# Mutations in a minibinder against a Megasphaera elsdenii VWA domain

The binder covers a largely helical surface of a VWA domain-containing protein from Megasphaera elsdenii, where small and hydrophobic side chains lie among charged and polar ones. It is a 70-residue minibinder that faces this surface mainly with its strands.

Target sequence: MMKENNIKIIFDLSGSMNELGRRAVLRTYFAAIHKQYPDIQFWGWNKTVFPVLKVKDIVARDIVSGEALVKFLGQGKNGGVFLLVSDGIWEKGIAEDIFTAARKKILSVQIGAYAKNLMLSEAAGNSKKVWEIEDLSMLLHHLLNGMEVDCD

Starting binder sequence: QSLRIVIRPDGKPKELSDEILKKLIEKAKEAAKKVGIEDVDADVVEVEENVYAVILKKEYFLYPFIFDFN

The two are predicted to dock like this:
């Protein structure tokens, strides 16, 4: 398997991500992963897409803009993987916009036990696979070492 | 920023001592041992005011334990 060196982690930082300890969980995984993999980029997403460089940058407010994320996904070179971390509470159409416009490999990562994770599944495209945030370090290890990531 | 741990047994703690840090890590390791996870490294981070995460690491697996003292 080919090693993946272009990994970006995108945190949904809309207002619902303040609830049920979600922000604390995001900060926990950011701190652990940033220390373990210092070259992996972290981004926040609400009305805009912005870099996350420190635990205190993880602040959740507003709603997500599908247009903003689609624009961000289109800016890089072909190839690479985006790990989209969210509770999946989005307006209609955002998941389809992400899948249709981006043409990039998106791995959907769920935070929170939300019963309706259809949005995250749809954003993952044909695979429909939704990972849990507890799997994030293992996913990164596999992607970075060219190991197979189970999409079924 | 260097993290200092606050344990909240019966009220709001103030500053963390190395003793309190050790106890927090011990509690996380004890919980992990109950499910068969041993020989782990530990880091601790403050993720919210009075909320601390103990992050146990084994190989490429992470086992976080969150302690909320609010």
């Amino acid at each position: 398997m080919m090693k993946e060196n272009n990994i970006k982690i995108i945190f949904d930082l809309s207002g619902s991500m303040n609830e049920l300890g979600r922000r604390a969980v995001l900060r926990t995984y950011f701190a652990a992963i940033h220390k373990q993999y210092p070259d992996i980029q972290f981004w926040g997403w609400n009305k805009t897409v912005f870099p996350v460089l420190k635990v205190k940058d993880i602040v959740a407010r507003d709603i997500v803009s599908g247009e903003a994320l689609v624009k961000f996904l289109g800016q890089g070179k072909n190839g690479g993987v985006f790990l989209l971390v969210s509770d999946g509470i989005w307006e209609k159409g955002i998941a389809e916009d992400i899948f249709t416009a981006a043409r990039k490999k998106i791995l959907s990562v769920q935070i929170g036990a939300y019963a309706k994770n259809l949005m995250l599944s749809e954003a993952a495209g044909n695979s429909k696979k939704v990972w849990e945030i507890e799997d994030l370090s293992m996913l990164l290890h596999h992607l970075l070492n060219g190991m197979e990531v189970d999409c079924d | 920023q260097s993290l200092r741990i606050v344990i909240r047994p019966d009220g709001k703690p103030k500053e963390l001592s190395d003793e309190i840090l050790k106890k927090l890590i011990e509690k996380a390791k004890e919980a992990a041992k109950k499910v068969g996870i041993e020989d782990v490294d530990a880091d601790v981070v403050e993720v919210e005011e009075n909320v601390y995460a103990v992050i146990l690491k084994k190989e490429y697996f992470l086992y976080p334990f969150i302690f909320d003292f609010n």

All structures and effects described here come from computational prediction, and none has been measured. Each variant is made from, and compared with, the reference: the best design so far, initially the starting binder. Mutations are always in the binder.

## 1. E48->Y

E48->Y is much less likely to bind, by the model. In the reference, E48 on the binder's second strand forms salt bridges with target R23 and R27. Tyrosine has no negative charge to offer these arginines, which may be why the variant has no reliable predicted placement on the target.

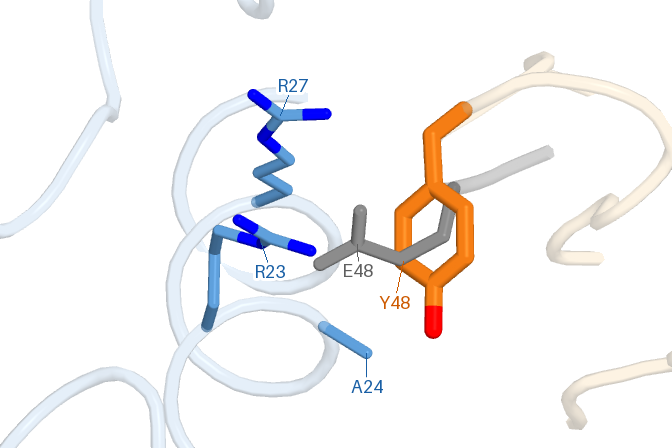
E48->Y near target R23, A24 and R27, with the old side chain in gray, the new one in orange and target residues in blue. The close-ups each come from a single predicted structure, whose polar contacts are dashed; the text counts only contacts that most of the models share.

## 2. L62->A

L62->A comes out behind in the prediction. Leucine on the binder's fourth strand rests against target A32 and S137, whereas the alanine variant cannot be positioned with confidence. A lone methyl group probably leaves too much of this patch uncovered.

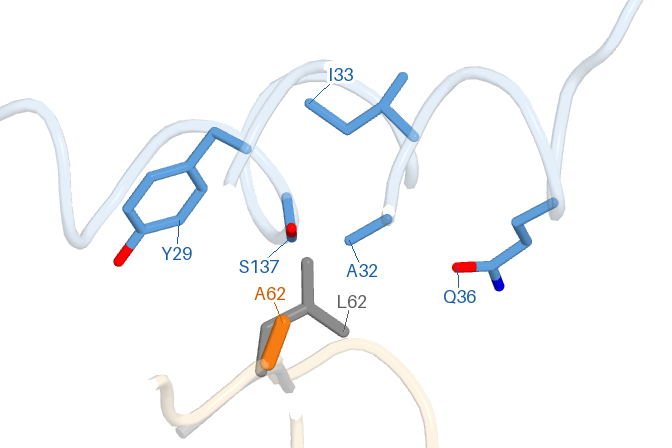
L62->A with target Y29, A32, I33, Q36 and S137.

## 3. E48->P

E48->P is expected to hurt, and the binding mode becomes uncertain. Like tyrosine, proline removes the carboxylate that pairs with target R23 and R27, a plausible common cause. It also constrains the backbone, although the setback is smaller than with tyrosine.

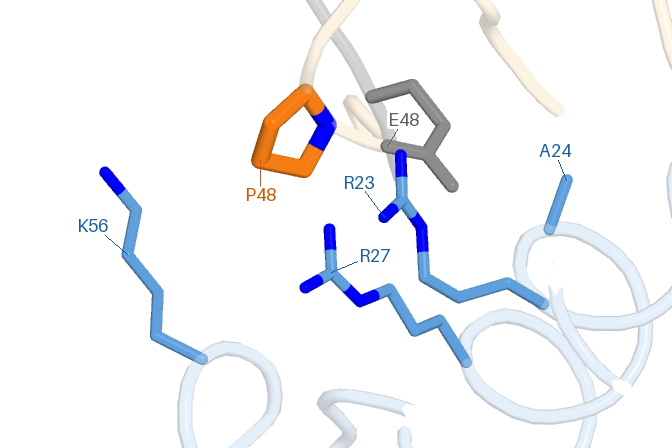
E48->P beside target R23, A24, R27 and K56.

## 4. V47->K

V47->K underperforms by a wide margin in silico. V47, on the binder's second strand, nestles against target A24, R27 and T28 and makes a backbone hydrogen bond to R27. The variant has no dependable pose. Lysine is probably too long and polar for this spot, and it brings positive charge near an arginine.

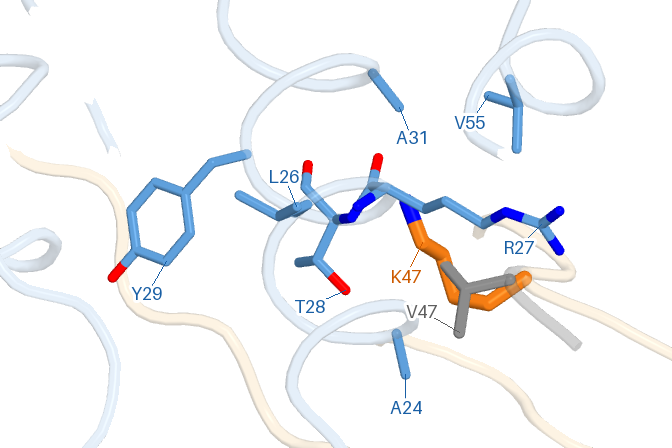
V47->K laid onto the earlier design's pose, with target A24, R27, T28 and surrounding residues.

## 5. P9->M

P9->M comes out ahead in the prediction and becomes the reference. Neither proline nor methionine at this binder loop position touches the target consistently, so the contacts do not explain the gain. An indirect effect on the binder's conformation is possible.

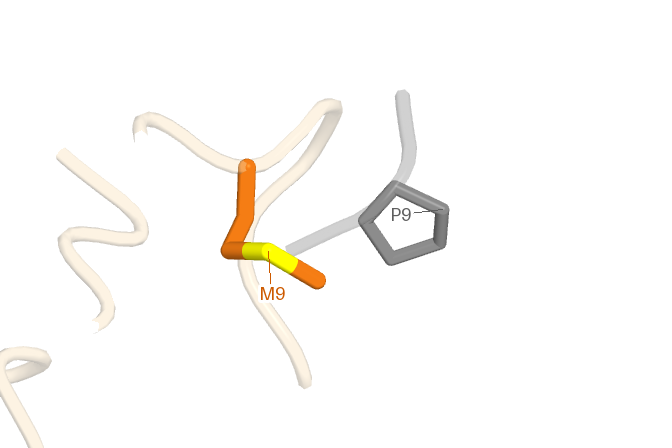
P9->M with the old binder laid onto the new pose and no target residue close enough to draw.

## 6. R4->Y

R4->Y makes no appreciable difference in silico and is not kept. Arginine in the binder's N-terminal loop only grazes target V25 and E134, while tyrosine lies against both. The added packing brings no net benefit, perhaps because it costs a positive charge near E134.

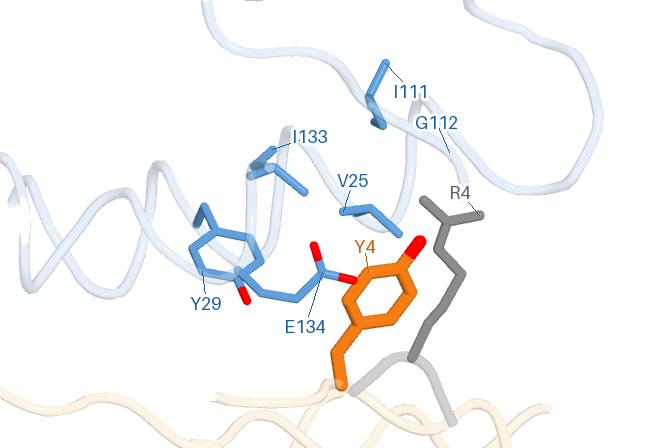
R4->Y among target V25, Y29, I111, G112, I133 and E134.

## 7. E46->H/E48->K

E46->H/E48->K falls far behind in the prediction. In the reference, binder E46 merely brushes target V55, whereas E48 pairs with target R23 and R27 and contacts A24. The variant finds no convincing placement. Charge reversal beside the arginines is the likelier cause, given the earlier results at position 48, but the two mutations are not tested separately.

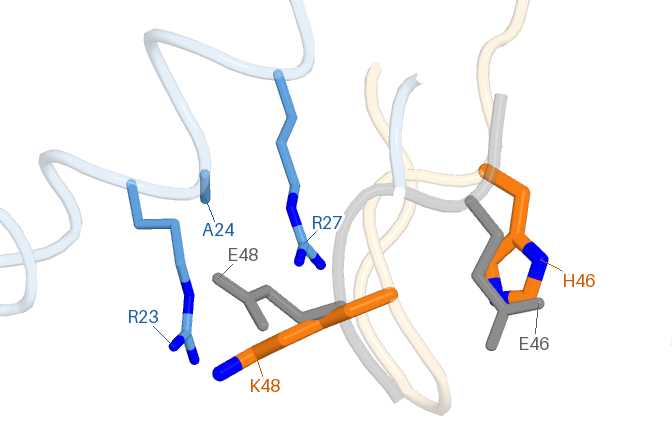
E46->H/E48->K with target R23, A24 and R27.

## 8. Y60->F

Y60->F is about as likely to bind as the reference, by the model, and is set aside. Both residues in this binder loop make a backbone hydrogen bond to target S137 and lean on M138 and H141. The tyrosine hydroxyl therefore appears dispensable.

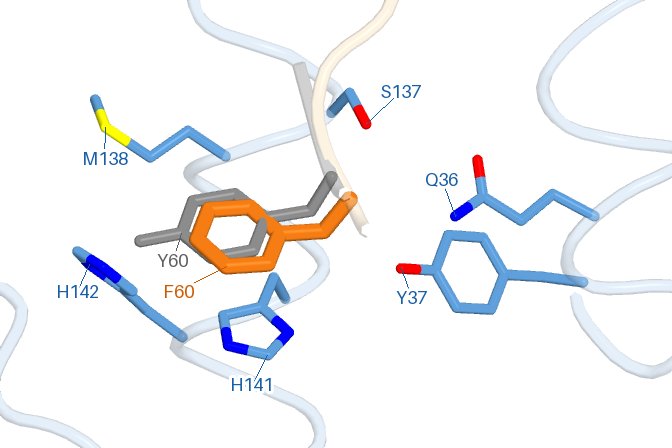
Y60->F near target Q36, S137, M138 and H141.

## 9. V47->Q

V47->Q is expected to hurt badly. Valine's fit against target A24, R27 and T28 again gives way to an uncertain pose. Glutamine is neutral, so charge repulsion cannot be the whole explanation at this position. Extra length and polarity, which it shares with lysine, are more plausible causes.

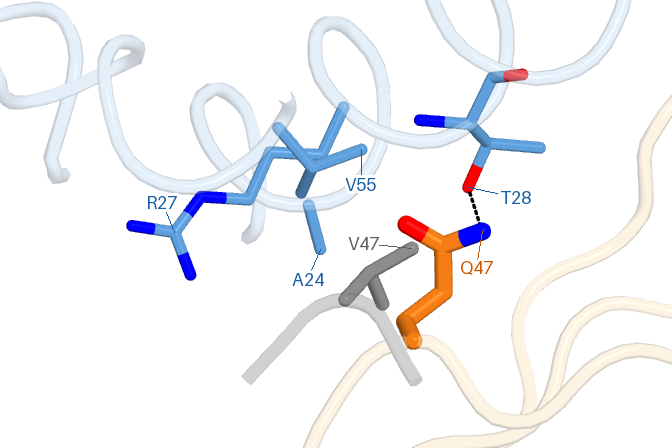
V47->Q beside target A24, R27, T28 and V55.

## 10. E46->Q/L62->A

E46->Q/L62->A is far less likely to bind, by the model. Binder position 46 stays at the margin of target V55. L62 in this reference contacts target Y29, A32 and S137, but alanine only skims Y29 and S137.

Binder Y60 trades its hydrogen bond to target S137 for a backbone-to-backbone one with M138, and binder I66 gains contact with target A24. L62->A alone also hurts the starting design, so lost packing probably contributes, although a role for E46->Q cannot be excluded.

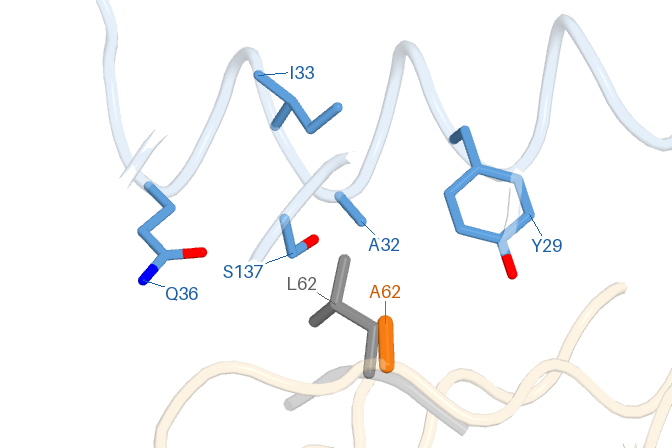
L62->A with target Y29, A32, I33, Q36 and S137.

## 11. Q1->N/L62->K

Q1->N/L62->K underperforms severely in silico, with no trustworthy pose. Binder Q1 hardly reaches target E134 in the reference, while L62 sits against target Y29, A32 and S137. Placing a charge on that largely nonpolar patch is the more probable problem, though neither mutation is tested alone.

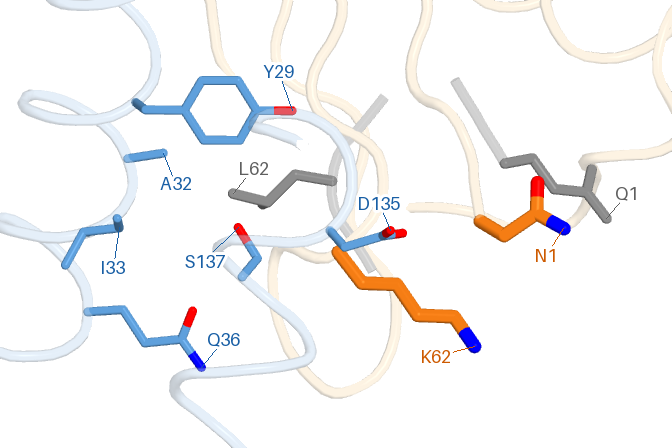
Q1->N/L62->K with target Y29, A32, I33, Q36, D135 and S137.

## 12. L62->F

L62->F outperforms the reference in silico and replaces it, joining P9->M. Phenylalanine keeps leucine's contacts with target A32 and S137, gives up Y29, and reaches I33 and Q36. Binder K57 also gains a hydrogen bond to target Q36. The flat, hydrophobic ring seems to fill this space better than leucine does.

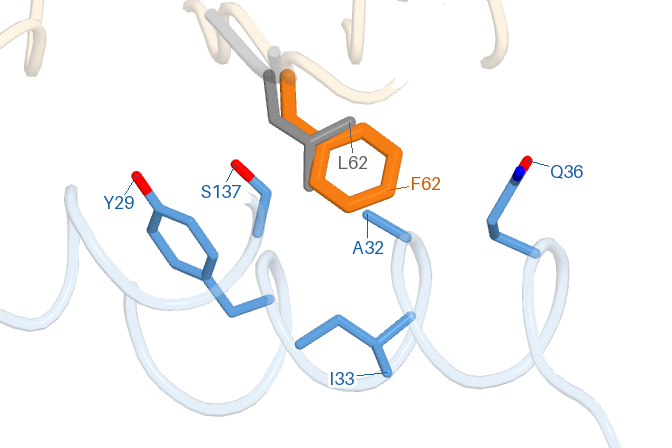
L62->F among target Y29, A32, I33, Q36 and S137.

## 13. V47->Y

With V47->Y, the design comes out far behind in the prediction. The binder no longer settles into a clear position, whereas valine fits against target A24, R27 and T28. Lysine, glutamine and tyrosine are all larger and more polar than valine, which suggests a tight site suited to a compact hydrophobic residue.

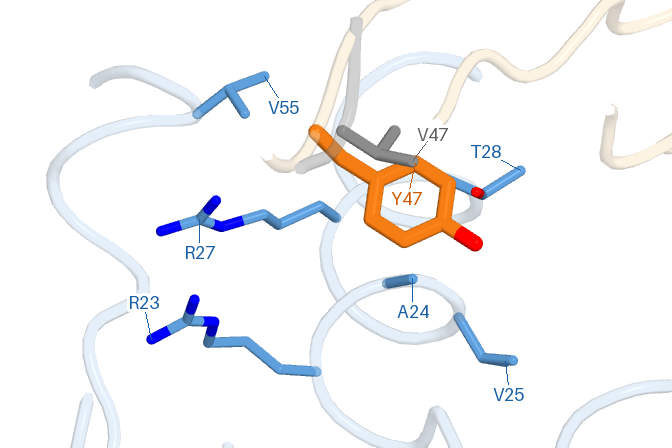
V47->Y laid onto the earlier design's pose, with target R23, A24, V25, R27, T28 and V55.

## 14. L3->P/E46->R

L3->P/E46->R leaves the predicted outcome essentially unchanged and is not carried forward. Before and after, binder loop position 3 has only slight contact with target E134, as does position 46 with target V55. Binder Q1 gains contact with target Y114. Both mutated positions appear peripheral, with even a charge reversal at 46 tolerated in this combination.

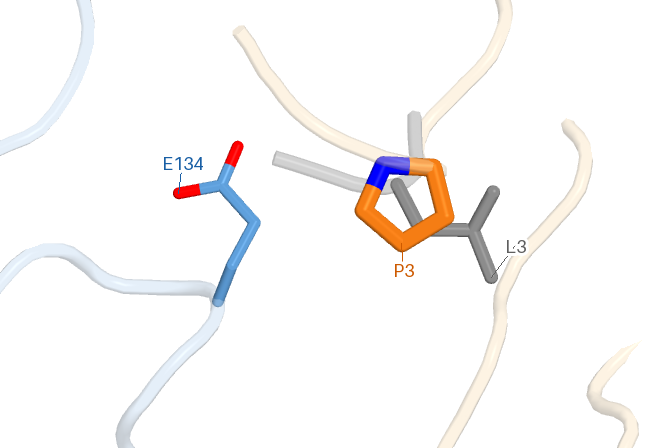
L3->P next to target E134.

## 15. F62->W

F62->W is less likely to bind, by the model. Tryptophan retains phenylalanine's contacts with target A32, I33, Q36 and S137 and adds Y29 and Y37. The wider contact does not explain the loss, but the larger indole ring may exceed the space in which phenylalanine fits comfortably.

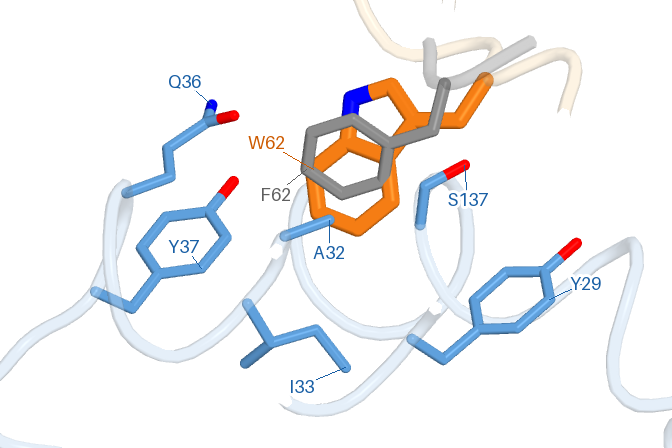
F62->W among target Y29, A32, I33, Q36, Y37 and S137.

## 16. K57->W/Y60->P

K57->W/Y60->P is expected to help, and both mutations enter the reference. On the binder's third strand, lysine's hydrogen bond to target Q36 gives way to tryptophan packing against A32 and Q36. At position 60, proline keeps the contact with target H141 but not M138, and the backbone hydrogen bond moves from S137 to Q36.

Binder F61 now covers target M138 and H141, and F62 exchanges target Q36 for Y29. Binder V45 loses contact with target A31, and E48 loses its salt bridge to target R27. The new aromatic packing, perhaps aided by a stiffer loop, may outweigh these losses, but neither mutation can be credited individually.

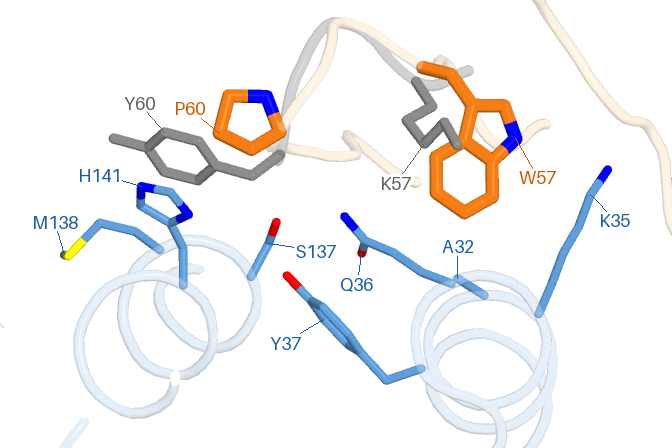
K57->W/Y60->P with target A32, Q36, S137, M138 and H141.

## 17. P64->V

P64->V underperforms in silico. Either residue on the binder's fourth strand contacts target T28 and Y29, so the difference seems to lie elsewhere. Binder S2 gains packing and a hydrogen bond with target E134, and R4 meets target V25, but binder I66 loses target A24 and T28. Proline may hold the strand in a shape that keeps I66 on the target helix.

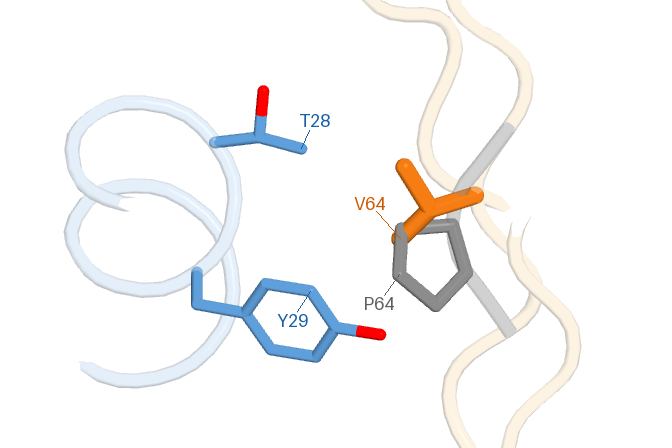
P64->V against target T28 and Y29.

## The best design and what the target favors

The best design carries P9->M/K57->W/Y60->P/L62->F. It comes out far ahead of the starting binder in the prediction, and its interface is modelled with confidence.

Final binder sequence: QSLRIVIRMDGKPKELSDEILKKLIEKAKEAAKKVGIEDVDADVVEVEENVYAVILWKEPFFYPFIFDFN

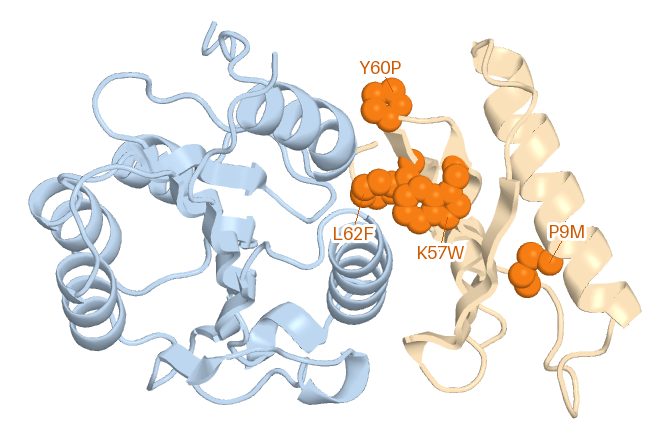
The whole final complex, with the target in pale blue, the binder in pale orange and the side chains that differ from the start as orange spheres.

The predictions favor a hydrophobic face laid along the target helix running from R23 to Q36, with acidic residues near either end. Binder E48 pairs with target R23 and stays against A24 and R27, and every variant that replaces it falls behind. Binder D43 pairs with target K35, although it is never varied. Beside E48, position 47 favors compact, nonpolar valine against target A24 and R27.

Binder position 62 favors phenylalanine, a mid-sized hydrophobic ring lying against target Y29, A32, I33 and S137. Proline is preferred to valine at 64, over target T28 and Y29. W57 and P60 are favored as a pair around target Q36, with binder F61 covering target M138 and H141. Binder A53, I55 and I66 extend the nonpolar face but are untested, while the predicted benefit of M9 has no direct contact to explain it.

The predictions argue against removing the negative charge at binder position 48, placing larger or polar side chains at 47, and making 62 too small, too bulky or, probably, charged. Extra contacts alone are a poor guide, since tyrosine at 4 and tryptophan at 62 both touch more of the target without improving predicted binding.